# Mutating a nanobody against a bacterial cyclase

The starting design is a 114-residue nanobody that sits against a largely β-stranded surface of its target, a bacterial cyclase (possibly one domain of it).

Starting nanobody: DVQLQESGGGLVQAGGSLRLSCAASGSTDDIQVRGWWRQAPGKEREFVARIDNGGRTNLADSVKGRFTISIDSAENTLALQMNRLKPEDTAVYYCFAIDQYPYWGQGTQVTVSS

Target: MEKRVLFDFDIEFTNGGGIQGQKFRLDIEGDDISDEELAQYIVEDMRLLMVDKVSILNKKIINEKHKRQD

Modelled complex:
């Protein structure tokens, strides 16, 4: 069964900057994903450098089917 | 998909001003954050500024008070106003945007001469 995680995030950069996102979805293998794993995935996927801290917020595992459409 | 196109780069003397623009096209309705990164020769790309859908801004410490980020919603165009430019601001400036996926422009060169 394919599952997704729904979450918000807050990224702080080492130079005082930051980026936030809401209602992001990620397909996961298995039934759960740790905050640490999710944070690492976001930084890699977005190719972000100079990251100081990533906070994962409002995490929820959901059973939505994978959709690639607009 | 979102396409980003930067413009407005160039050569300017220290103390001068320059305004960069980034036109967004394609499926732009879901963009949550837009911003600018830059890369100087021999250095890694660094965050400069971002603006979210609510108009809230955040800038790197080194450019606060000198740079201003804004969106012209009528033209779907992101801008970076750069004042009191310094030689250390010399870099290729990249526009970026995020919906569920990151998008990057091709970059525009800014050169600040002493």
């Amino acid at each position: 069964m394919e599952k997704r995680v729904l979450f918000d995030f807050d990224i702080e950069f080492t130079n005082g900057g930051g980026i936030q996102g809401q209602k992001f979805r990620l397909d996961i293998e298995g039934d759960d994903i740790s905050d640490e794993e999710l944070a690492q995935y976001i930084v890699e996927d977005m190719r972000l450098l100079m990251v100081d801290k990533v906070s994962i917020l409002n995490k929820k595992i959901i059973n939505e089917k994978h959709k690639r459409q607009d | 998909d979102v396409q980003l196109q930067e413009s407005g780069g160039g050569l300017v003397q220290a103390g001068g001003s320059l305004r960069l623009s980034c036109a967004a096209s394609g499926s732009t309705d879901d963009i949550q954050v837009r911003g600018w990164w830059r890369q100087a020769p021999g250095k890694e790309r660094e965050f400069v500024a971002r603006i979210d859908n609510g108009g809230r801004t955040n800038l790197a410490d080194s450019v606060k008070g000198r740079f201003t980020i804004s969106i012209d919603s009528a033209e779907n165009t992101l801008a970076l106003q750069m004042n009191r430019l310094k030689p250390e601001d010399t870099a290729v400036y990249y526009c970026f945007a995020i919906d569920q996926y990151p998008y990057w422009g091709q970059g525009t060169q800014v050169t600040v001469s002493s």

Numbering is sequential along each chain and follows no antibody scheme. The nanobody's framework residues Trp37 and Phe47 rest on target Phe13. Its CDR1 and CDR2 loops hydrogen-bond along target Gly16 to Gln22, while CDR3 covers target Ile19, Phe24 and Met46.

All structures and outcomes here are predictions, untested by experiment. Each round mutates the reference, meaning the best design so far, and is compared with it.

## Round 1: R56D and P102K

What happens with aspartate in CDR2 and lysine in CDR3?

Result: The pair is predicted to diminish binding and is dropped. Arg56 has no stable target contact, while Pro102 rests on target Met46. Lysine may suit that nonpolar partner poorly, but the variant cannot be placed reliably and neither mutation is tested alone.

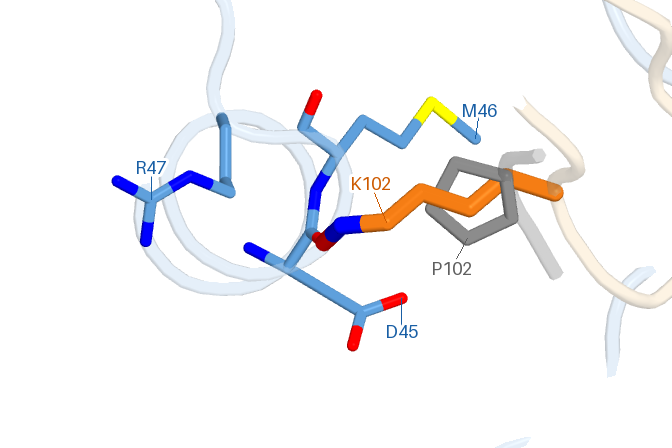
P102K beside target Asp45, Met46 and Arg47, with the old side chain gray, the new one orange and target residues blue. Each close-up shows one of several predicted models, with close polar atoms joined by dashes; the description keeps to bonds found in a majority of the models.

## Round 2: R50W

How does tryptophan compare with this CDR2 arginine?

Result: The variant is a far poorer predicted binder, so the reference stands. Arg50 hydrogen-bonds to target Gln20 and the backbone of target Gly18. A rigid indole probably cannot reproduce those bonds, though the variant's placement is uncertain.

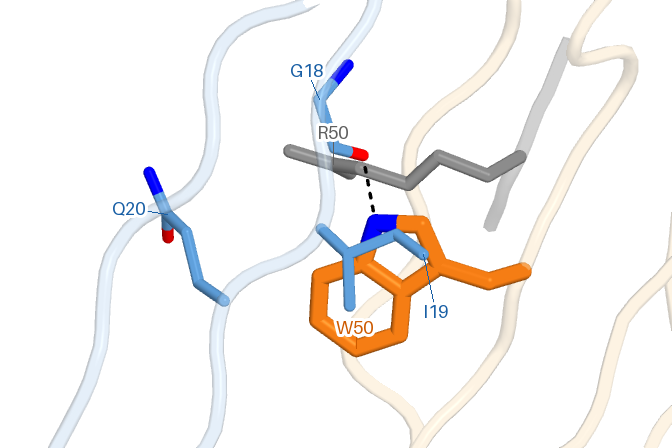
R50W with target Gly18, Ile19 and Gln20.

## Round 3: P102M

What does methionine do in place of the CDR3 proline?

Result: P102M is predicted to boost binding greatly and enters the reference. Pro102 packs against target Met46, whereas Met102 reaches target Leu48 as well. The longer, flexible, nonpolar side chain appears to cover this hydrophobic patch more fully.

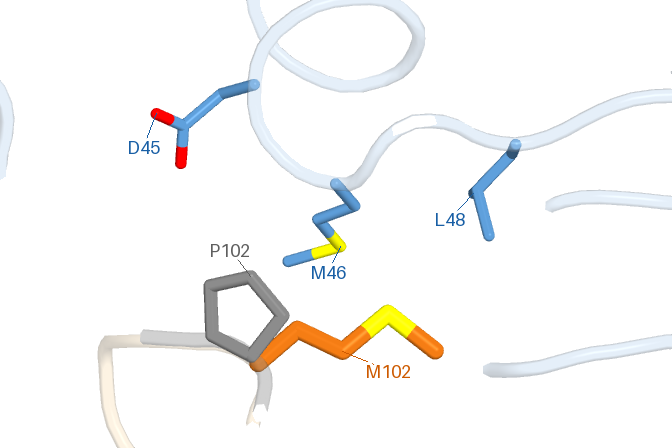
P102M with target Asp45, Met46 and Leu48.

## Round 4: F96Y and I98S

What follows when two CDR3 positions acquire hydroxyl groups?

Result: The combination is predicted to be highly damaging and is discarded. Phe96 and Ile98 both contact target Ile19, and Ile98 also meets target Phe24 and Met46. The variant has no dependable bound model. Burying hydroxyls and shrinking a nonpolar side chain could both be costly, but their effects cannot be separated.

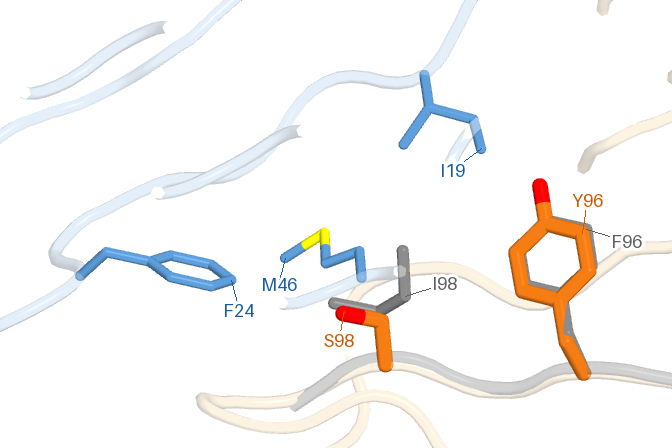
F96Y and I98S overlaid on the reference pose, with target Ile19, Phe24 and Met46.

## Round 5: N58L

How does leucine fare in place of this CDR2 asparagine?

Result: Binding is predicted to diminish sharply, and the reference is unchanged. Asn58 lies against target Gly17 and hydrogen-bonds to the backbone of target Gly16 and Gly18. Leucine's side chain cannot form such bonds, which may matter in this sequence context, although no reliable placement shows what happens.

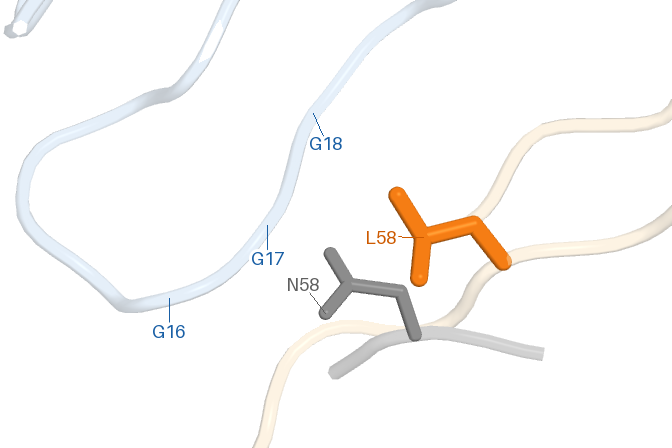
N58L with target Gly16, Gly17 and Gly18.

## Round 6: L59V and M102F

What comes of a smaller residue at 59 and an aromatic one at 102?

Result: This is a poorer predicted binder, and neither mutation is kept. Position 59 grazes target Gly16 either way, and Phe102 meets target Met46 and Leu48 as Met102 does. The contacts do not explain the decline.

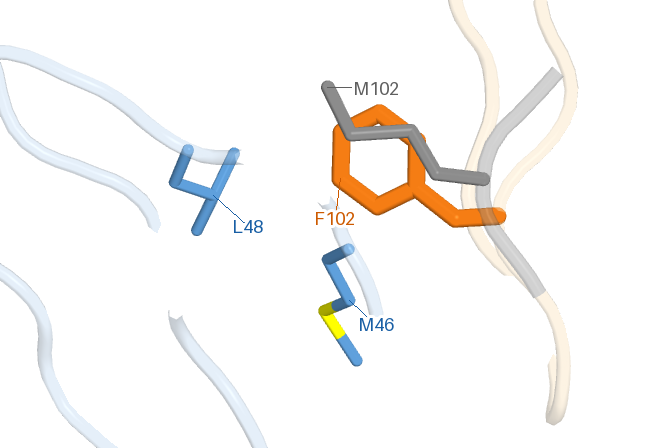
M102F with target Met46 and Leu48.

## Round 7: F96M

What if a flexible chain replaces this CDR3 ring?

Result: F96M is predicted to be strongly deleterious, so Phe96 stays. The ring packs against target Ile19, while the methionine variant cannot be positioned with confidence. Both residues are nonpolar, suggesting that shape matters here too.

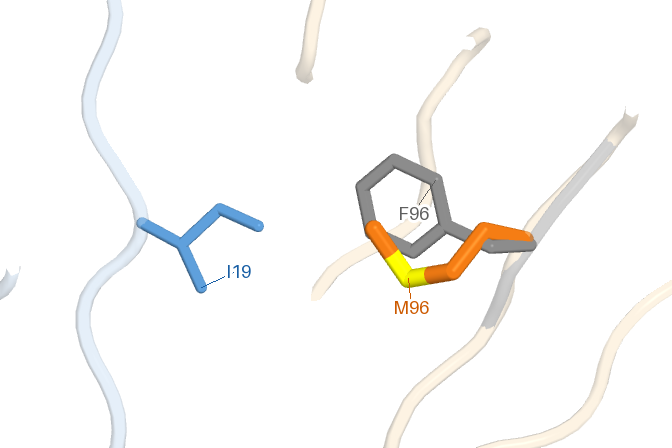
F96M overlaid on the reference pose, with target Ile19.

## Round 8: Q32T

How does a shorter polar residue behave in CDR1?

Result: Q32T gives a much poorer predicted binder and is set aside. Gln32 lies against target Gln22 and hydrogen-bonds to its backbone, whereas Thr32 holds no lasting contact. Threonine can form hydrogen bonds but probably lacks the reach.

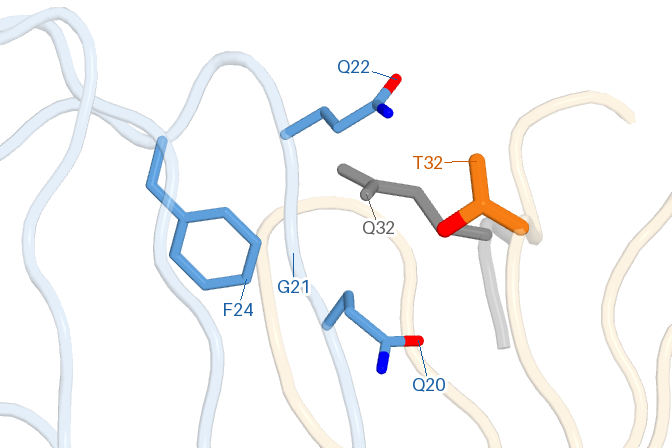
Q32T with target Gln20, Gly21, Gln22 and Phe24.

## Round 9: Q32V

What does valine do at the same position?

Result: It is predicted to diminish binding severely, and Gln32 remains. The variant's bound arrangement is uncertain, but valine is short and has no polar group, so it presumably forfeits glutamine's bond to the target Gln22 backbone.

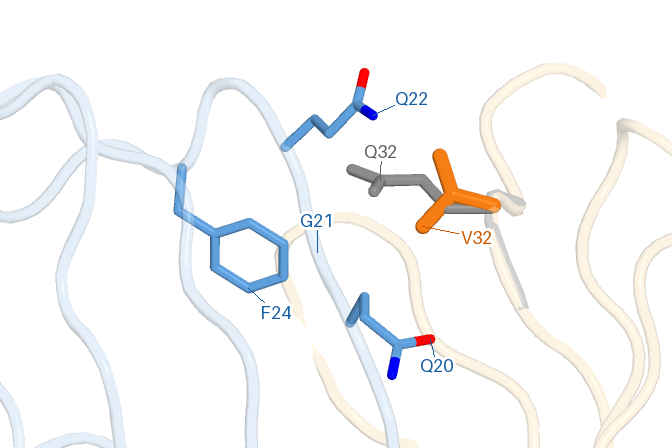
Q32V overlaid on the reference pose, with target Gln20, Gly21, Gln22 and Phe24.

## Round 10: R50E

What is the effect of reversing the charge at 50?

Result: The reversal is predicted to be very damaging and is not retained. Arginine's bonds to target Gly18 and Gln20 give way to a faint contact with Gly18. The nanobody's Asn58 also loses its bond to target Gly16 and its packing against target Gly17, suggesting that the disturbance spreads across CDR2.

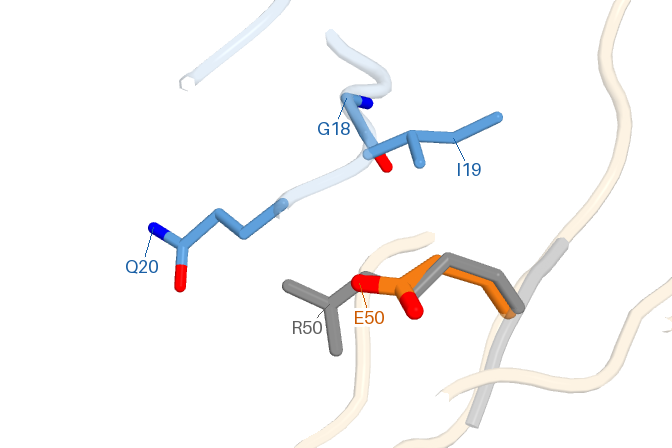
R50E with target Gly18, Ile19 and Gln20.

## Round 11: V33T and N58L

How do threonine at 33 and leucine at 58 behave together?

Result: The pair is predicted to be beneficial, and both join Met102 in the reference. Position 33 only brushes target Gln20 before and after. Leu58 trades asparagine's hydrogen bonds for packing against target Gly17 and Gly18, whose lack of side chains allows a close approach. Meanwhile, the nanobody's Phe47 loses its packing against target Ile19, and Arg50 its bond to target Gly18.

N58L alone is predicted to be very damaging in the same reference, so its effect depends on V33T. The contacts do not reveal why, and V33T is not tested alone.

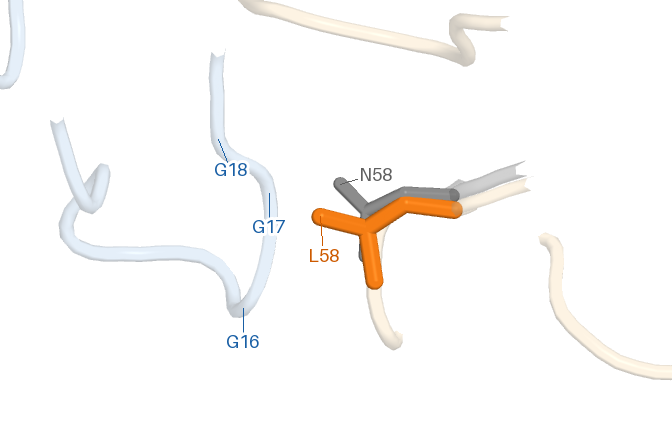
N58L with target Gly16, Gly17 and Gly18.

## Round 12: I98V

What difference does removing one carbon from this CDR3 side chain make?

Result: I98V is predicted to be deleterious and is left out. Ile98 spans target Ile19 and Phe24, but Val98 keeps only Phe24. The nanobody's Gln100 also stops packing against target Phe24, although Trp37 gains contact with target Leu48. Isoleucine's extra length seems to help bridge the two strands.

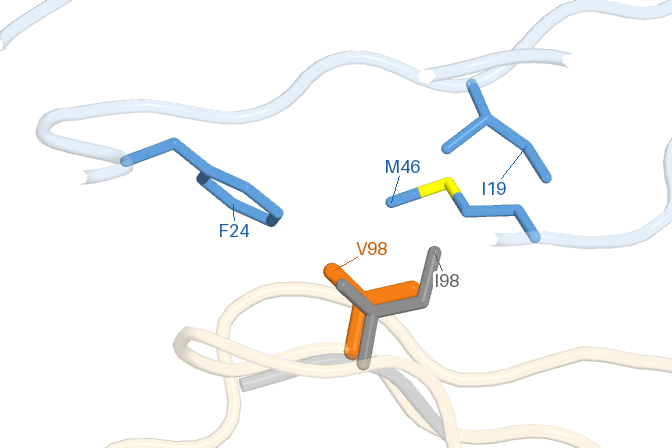
I98V with target Ile19, Phe24 and Met46.

## Round 13: Q32E and R50Q

What happens when CDR1 gains a charge and CDR2 loses one?

Result: The variant is a far poorer predicted binder, and the reference holds. Glu32 only skims target Gln22 and loses the backbone bond, plausibly because a carboxylate lacks glutamine's hydrogen-bond donor.

Arg50 now touches target Gly18 and Gln20 only lightly, whereas Gln50 packs against target Ile19 and bonds to the Gln20 backbone. In the nanobody, Thr33 also bonds to that backbone and Phe47 gains target Gly18 and Ile19, while Leu58 loses target Gly17. The added contacts evidently do not compensate, though neither mutation can be blamed alone.

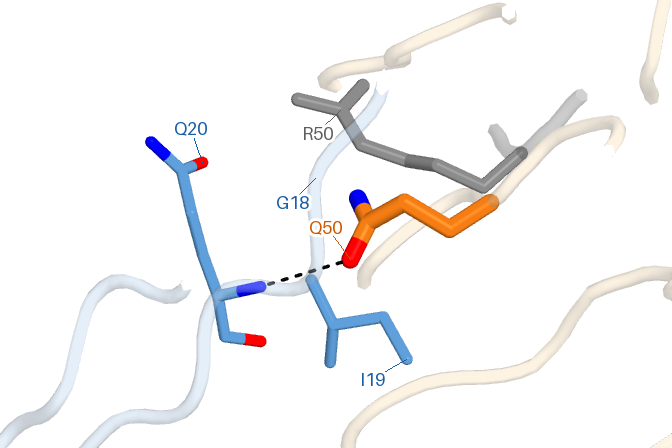
R50Q with target Gly18, Ile19 and Gln20.

## Round 14: R50S and Y101F

How does serine at 50 combine with phenylalanine at 101?

Result: Together they are predicted to diminish binding, so both are dropped. Ser50 replaces arginine's light contacts with a bond to the target Gly18 backbone, and Phe101 loses tyrosine's faint contact with target Asp70. The nanobody's Thr33, Phe47 and Leu58 change contacts as in round 13. These mixed changes offer no clear cause.

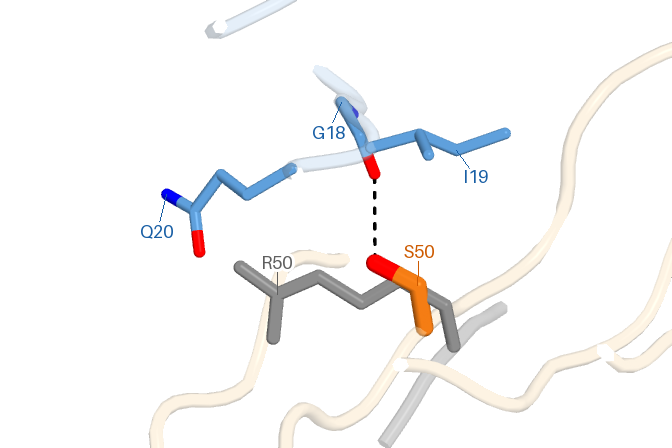
R50S with target Gly18, Ile19 and Gln20.

## Round 15: R50M

What does a long, uncharged side chain do at 50?

Result: R50M is predicted to be severely deleterious, and Arg50 stays. Arginine only grazes target Gly18 and Gln20 in the reference, yet the methionine variant has no trustworthy placement. Charge or polarity may contribute more than those light contacts suggest.

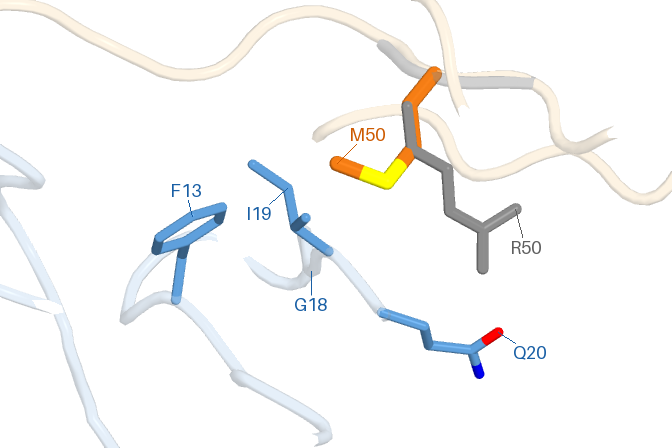
R50M overlaid on the reference pose, with target Phe13, Gly18, Ile19 and Gln20.

## Round 16: L59Y and D99L

What follows from changing two residues on the fringe of the interface?

Result: A poorer predicted binder emerges and is not carried forward. Leu59 brushes target Gly16, and Tyr59 brushes Gly17 too. Position 99 stays in marginal contact with target Phe24. Such small differences leave the outcome unexplained.

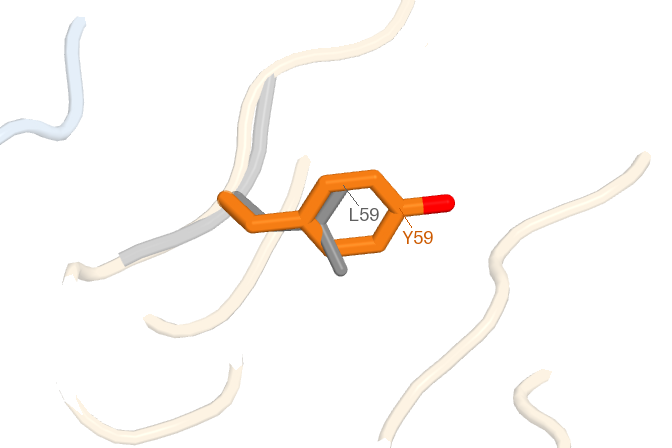
L59Y, with no target residue near enough to draw.

## Round 17: R50S and Q100F

How does serine at 50 combine with phenylalanine at 100?

Result: This pair is predicted to be highly damaging, leaving the reference in place. Phe100 keeps glutamine's packing against target Phe24 and adds target Lys23, but loses the bond to the target Arg25 backbone. Ser50 again bonds to target Gly18, and the nanobody's Thr33, Phe47 and Ala60 gain contacts with target Gln20, Gly18 and Asn15, respectively. The decline exceeds that of round 14, which shares R50S, implicating the lost bond without isolating it.

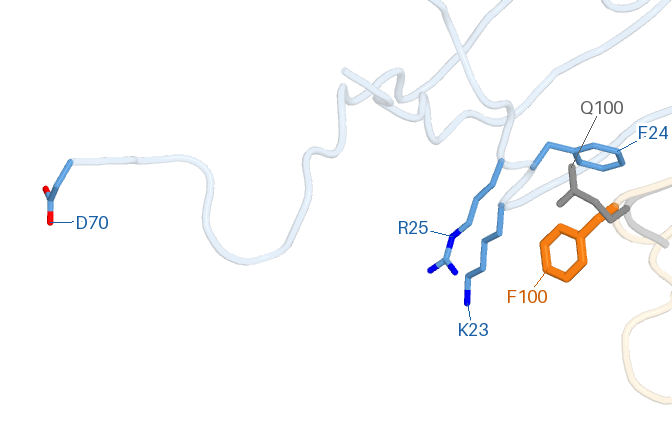
Q100F with target Lys23, Phe24, Arg25 and Asp70.

## Round 18: Q32F

What does an aromatic ring do at 32?

Result: Q32F is predicted to diminish binding greatly and is rejected. Phe32 spreads over target Gln20, Gly21, Gln22 and Phe24 but cannot make glutamine's bond to the Gln22 backbone. Broader packing appears to be no substitute for that bond.

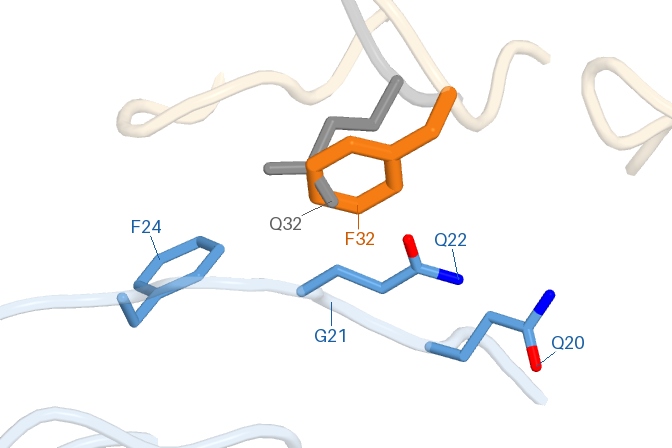
Q32F with target Gln20, Gly21, Gln22 and Phe24.

## The final design: V33T, N58L and P102M

The best design is the reference from round 11. It is a far better predicted binder than the start, and its interface is modelled with moderate confidence.

Final nanobody: DVQLQESGGGLVQAGGSLRLSCAASGSTDDIQTRGWWRQAPGKEREFVARIDNGGRTLLADSVKGRFTISIDSAENTLALQMNRLKPEDTAVYYCFAIDQYMYWGQGTQVTVSS

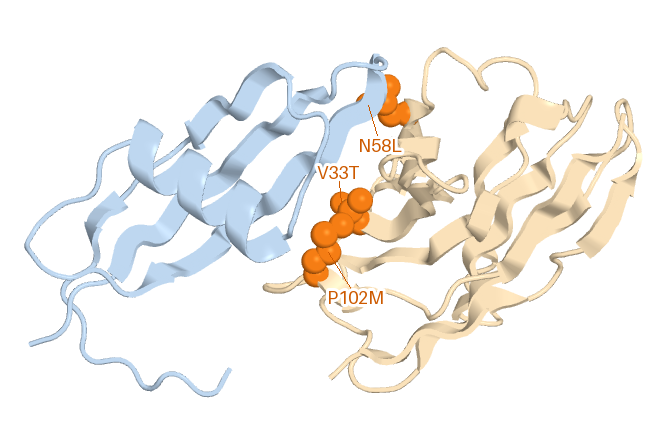
The final complex, with the target pale blue, the nanobody pale orange and the side chains from V33T, N58L and P102M as orange spheres.

## What this target wants from a binder

The predictions favor well-fitted nonpolar side chains in CDR3: Phe96 on target Ile19, Ile98 across target Ile19 and Phe24, and Met102 on target Met46 and Leu48. Framework residues Trp37, Glu44, Glu46, Phe47 and Asp61 also make contact, but their preferences are untested.

Along the target's strands, the predictions favor long polar side chains that reach the backbone, with Gln32 bonding to target Gln22 and, less certainly, Gln100 to target Arg25. They also favor arginine at binder position 50, despite its light final contacts. Leu58 over the target's glycines is favored only alongside Thr33.

They argue against shortening Ile98, swapping Phe96 for a flexible chain, making both of those positions polar, or replacing Gln32 or Arg50. Extra contacts alone are a poor guide, since several variants that gain them are poorer predicted binders.